Scientist: The target is a Slam-dependent surface lipoprotein from Neisseria, possibly just one domain of it.

Target: MRSTPSRAAALKCTTASGSAKNTLKAPNRGVFYSGDKRATSMPVSGVANYAVKGINNYTGNNSMVGTLRADFGQRVLAGSMRNNAVNMDVHARIKPSSASFEGYARANGHFGKTEGHFFGHNASALAGVAKFKTDRNLDTAYGGVKR

Starting binder: ELIIAGEFTPDGDLIVEVFADSPEELERARRALEAFARRRSGQPLSPFALRELMEEPFPDAVFSPLPD

Where does this minibinder sit?

Colleague: Along the target's strands. Binder strand 1 pairs with target G30, F32 and S34, strand 2 with L11 and C13, and strand 3 with Y33 and G35. All structures and binding effects here are model predictions, with nothing measured.

Scientist: Would D13I+F19E be a step backward?

Colleague: Yes, predicted binding worsens, and the binder docks differently. F19 on strand 2 covers target G143, G144 and V145, while E19 lies against target K21. I13 takes over that patch, whereas D13 only grazes target K12 to T14. The patch may prefer a nonpolar partner, though both mutations could contribute.

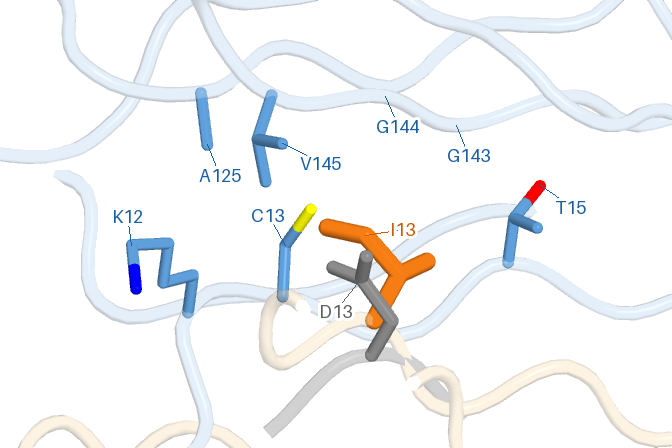
D13I near target K12, C13 and G143 to V145, with the old binder overlaid on the new pose, old side chain gray, new orange and target residues blue. Here and below, any dashes link polar atoms that lie close in one sampled model; the description keeps to bonds found in a majority of the models.

Scientist: Does E7I+E17I make it a weaker binder?

Colleague: Yes, far weaker in the prediction, with no reliable placement. E7 on strand 1 forms a salt bridge with target R29 and hydrogen bonds to the backbone of N57 and Y58. E17 on strand 2 pairs with target K53. Isoleucine can supply none of these polar interactions, which may explain the loss.

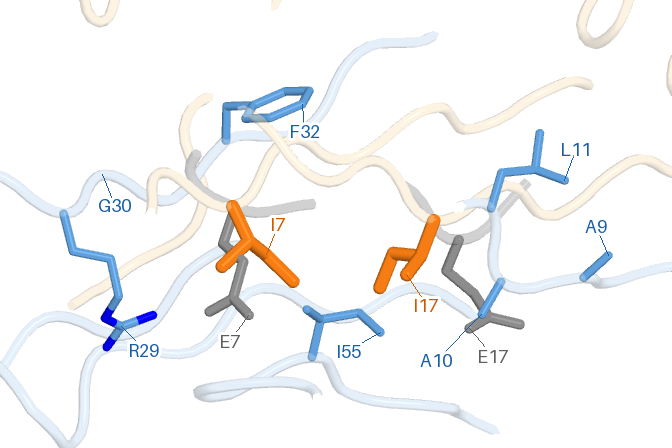
E7I and E17I overlaid on the earlier pose, near target A9, R29 and I55.

Scientist: Is G6I+V18W harmful or helpful?

Colleague: Very harmful, the model suggests, and no convincing pose emerges. G6 on strand 1 pairs its backbone with target F32. V18 on strand 2 pairs with target A9 and touches L11. Larger side chains could crowd these strand pairings, but I can't say which matters more.

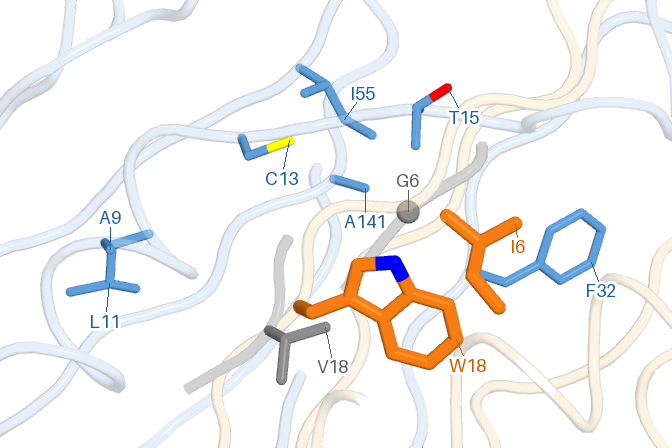
G6I and V18W with target A9, L11 and F32.

Scientist: Is D13L+A37F bad news for binding?

Colleague: Yes, bad news in the prediction. D13 and helix 1's A37 only brush the target around C13. In a different pose, L13 meets target F119 and F37 meets S34 to D36. Added hydrophobic surface may encourage a competing, poorer arrangement.

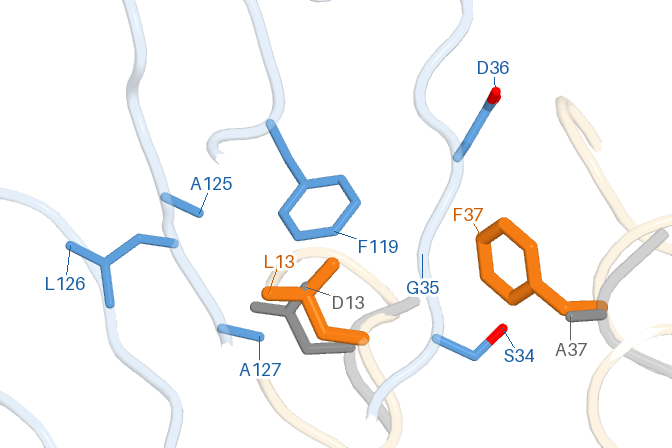
D13L and A37F near target F119 and S34 to D36, with the old binder overlaid on the new pose.

Scientist: Can I order G6Q+A61R without worrying about losing binding?

Colleague: No, expect a steep drop, with no dependable pose. A61 on strand 3 barely reaches target S34 to D36, so its contacts explain little. Both replacements of G6 accompany large predicted losses, suggesting little room beside target F32, although neither comes alone.

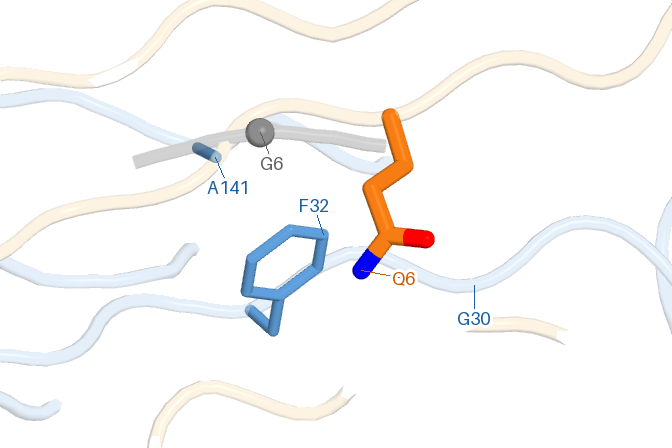
G6Q overlaid on the earlier pose, with target G30, F32 and A141.

Scientist: Compared with the running best, does E1M+E34I improve binding?

Colleague: Yes, predicted binding improves, making this the running best. At the binder's tip, E1 touches target G120, while M1 rests on F119 and A125. In helix 1, E34 skims target C13, while I34 packs against L11. Binder L2 also gains a backbone hydrogen bond to target D36, though E17 and V18 lose some contacts. Nonpolar side chains plausibly suit both patches, but the credit can't be divided.

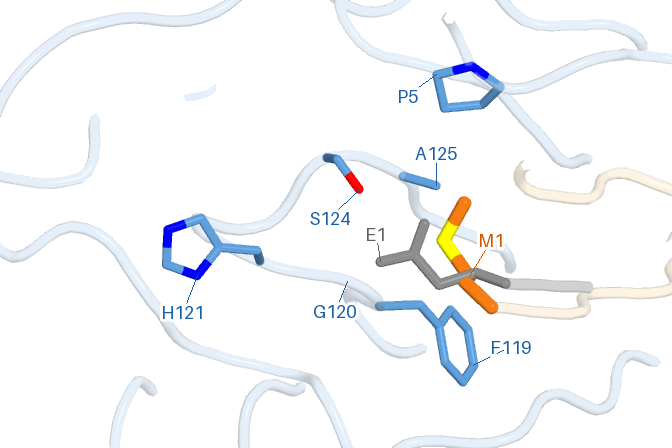
E1M beside target F119, G120 and A125.

Scientist: Would I4M+F8Y be a step backward?

Colleague: No, more like standing still in the model, so neither is kept. Both strand 1 positions retain their backbone bonds, to target S34 and G30 respectively. Both lose packing against target F32, while binder S64 gains a hydrogen bond to target E115. These changes may offset each other.

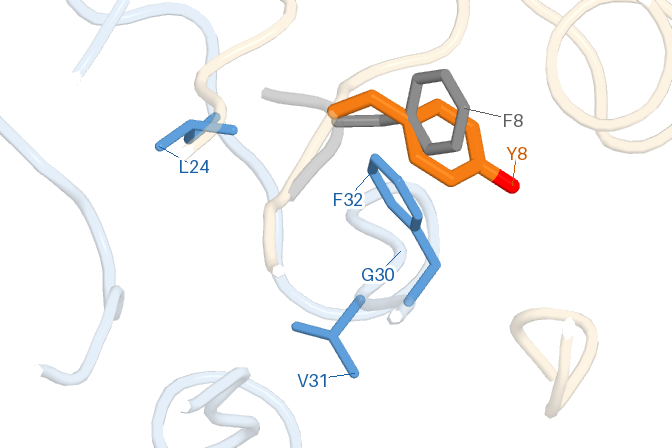
F8Y beside target L24 and G30 to F32.

Scientist: Does I4L+P44N weaken the binder?

Colleague: Not weaker, just about equivalent as computed, so the running best stays. L4 keeps the backbone bond to target S34 but loses I4's packing on F32 and S34. Loop residue P44 has no steady partner, whereas N44 touches target K25. Position 4's backbone may matter more than its exact hydrophobic shape.

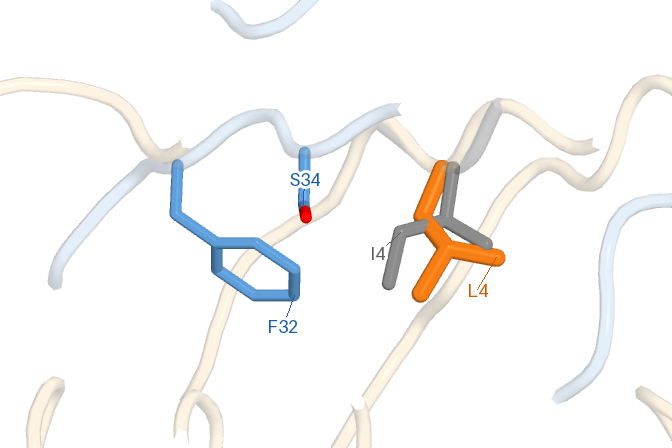
I4L with target F32 and S34.

Scientist: Is M54E+V62D harmful or helpful?

Colleague: Harmful, going by the prediction. M54 in helix 2 leans on target S34, but E54 has no lasting contact. V62 on strand 3 makes backbone bonds to target S34 and G35 and packs against K37, H117 and F119. D62 merely grazes target F32. Carboxylates are costly to bury, and aspartate favors strands less than valine does, so either could loosen this side.

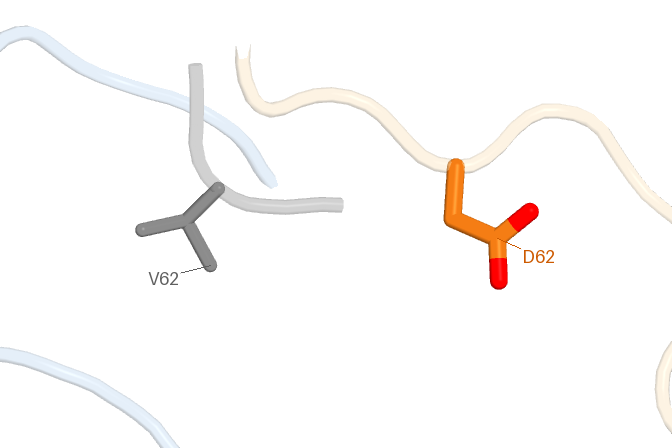
V62D with the old binder overlaid on the new pose and no target residue near enough to draw.

Scientist: Is F19E alone bad news?

Colleague: Yes, very bad news for predicted binding. F19 packs against target R7 and G143 to V145. E19 forms a salt bridge with R7 but leaves that patch, and the pose shifts. This single mutation suggests the charge pair cannot replace a ring lying over the flat, glycine-rich surface.

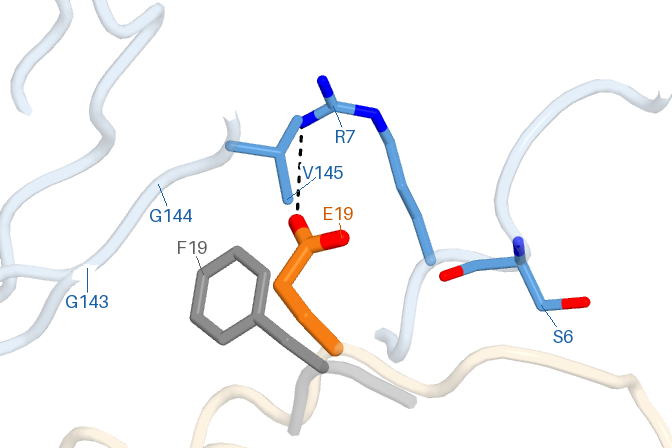
F19E with target R7 and G143 to V145.

Scientist: Can I order F8Y+F63S without losing binding?

Colleague: Yes, the model expects better binding, and both join the running best. Y8 preserves F8's backbone bond to target G30 and its packing on G30 and F32. On strand 3, S63 still touches target S34, as F63 does, and adds a hydrogen bond to it. A small hydroxyl may suit that serine better, but F63S never appears alone.

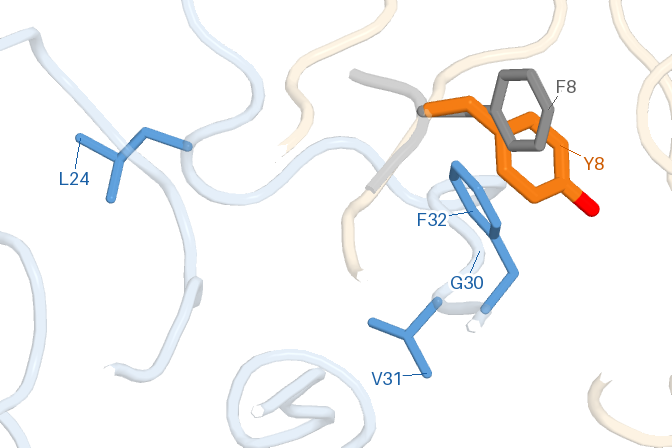
F8Y alongside target L24, G30, V31 and F32.

Scientist: Against the running best, does A5P+D21N improve binding?

Colleague: No, predicted binding declines. A5 on strand 1 touches target Y142, and P5 adds A141, but binder neighbors I3 and I4 lose packing. In a loop, D21 touches target T4, which N21 hardly reaches. Proline lacks a backbone hydrogen and may distort the strand, though N21 could contribute.

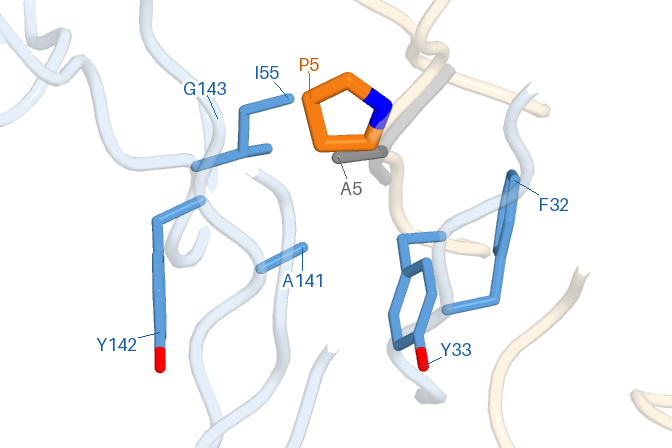
A5P with target F32, A141 and Y142.

Scientist: Would L2E+S41E be a step backward?

Colleague: Yes, a large one in the model, which finds no trustworthy pose. L2 on strand 1 pairs its backbone with target D36, while loop residue S41 only skims target T15. Glutamate near D36 might be repelled, but the contacts don't settle the cause.

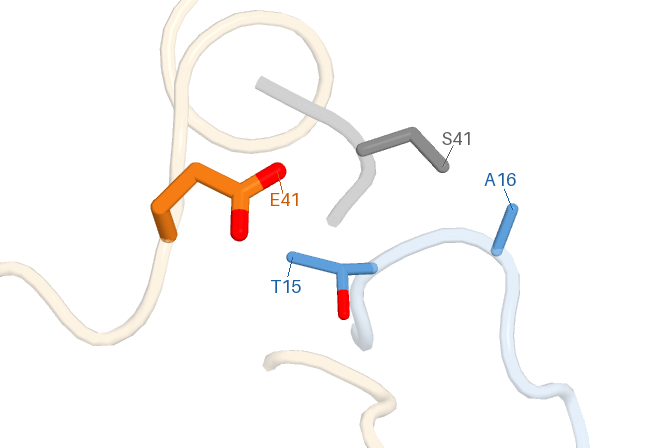
S41E overlaid on the earlier pose, near target T15 and A16.

Scientist: Does R40H make a weaker binder?

Colleague: Not weaker; it's predicted to be stronger, and becomes the running best. R40 in helix 1 scarcely touches target T15, and H40 has no steady contact. Elsewhere, binder D13 gains a hydrogen bond to target T23, while a few packing contacts disappear. The contacts don't really explain the gain, which may be indirect.

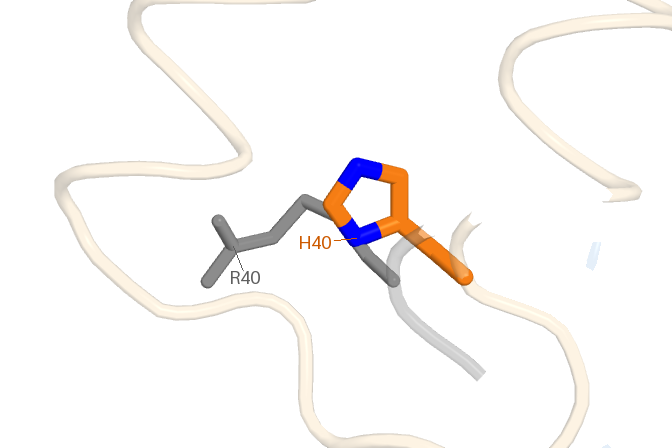
R40H, with no target residue near enough to draw.

Scientist: Is E7D+L45F harmful or helpful?

Colleague: Harmful, as modelled. D7 touches target V31 but loses E7's salt bridge to R29, its hydrogen bonds to N57 and Y58, and its packing on I55. Loop position 45 stays peripheral, brushing target T15 before and L24 after. Aspartate keeps the charge but probably lacks the reach, though L45F may share the blame.

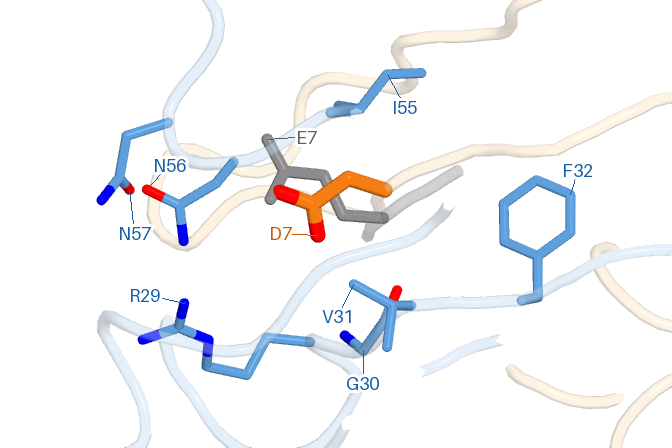
E7D with target R29, V31 and I55 to N57.

Scientist: Is G12S+L14E bad news?

Colleague: Yes, the predicted loss is large. On strand 2, S12 stays marginal near target T15, like G12. L14 packs against target F32, whereas E14 gives that up for hydrogen bonds to target C13 and T15. Those bonds may not repay lost hydrophobic packing, and replacing glycine could also strain the backbone.

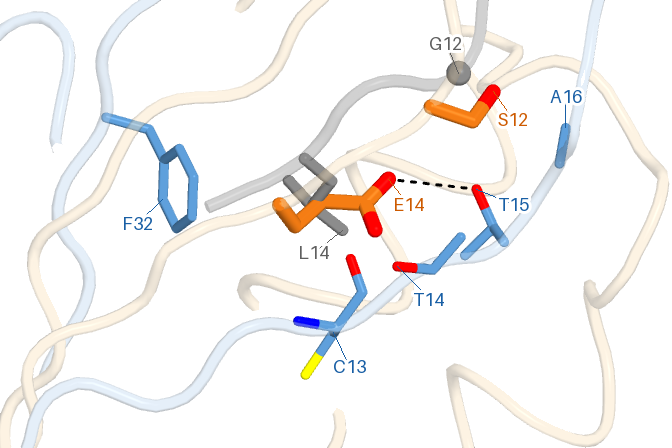
G12S and L14E with target C13 to A16 and F32.

Scientist: Which design comes out best overall?

Colleague: The one carrying E1M+F8Y+E34I+R40H+F63S, predicted to bind far better than the start, with a confidently modelled interface.

Final binder: MLIIAGEYTPDGDLIVEVFADSPEELERARRALIAFARRHSGQPLSPFALRELMEEPFPDAVSSPLPD

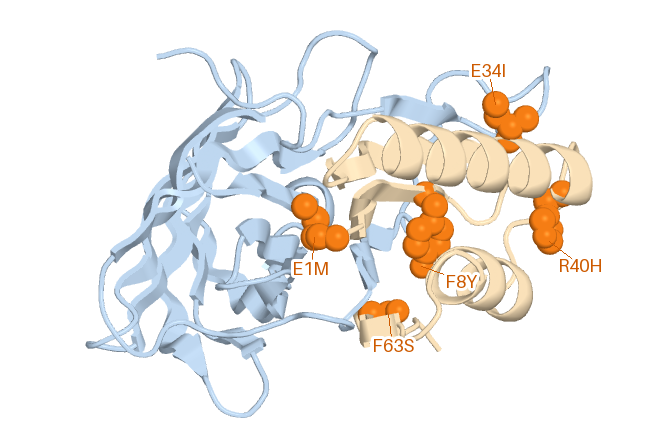
The final complex, target pale blue and binder pale orange, with side chains that differ from the start as orange spheres.

Scientist: So what does this target want from a binder?

Colleague: The predictions favor three backbone-paired strands supported by hydrophobic side chains. Binder M1 and I3 cover target F119 and A125, while I4, Y8, L14 and M54 gather around target F32. Binder F19 lies over target G143 to V145, and V62 meets target K37 and H117. Position 4 appears to tolerate leucine or methionine.

The favored polar contacts are a full-length glutamate at binder position 7, reaching target R29 and the N57 and Y58 backbone, and a serine at 63 facing target S34. The predictions also favor keeping G6, E17, I34 and H40.

They argue against acids at binder positions 2, 14, 19, 54 and 62, bulk at 6, proline at 5 and hydrophobic replacements at 13. Of those warnings, only F19E rests on a single mutation; the rest are inferred from pairs.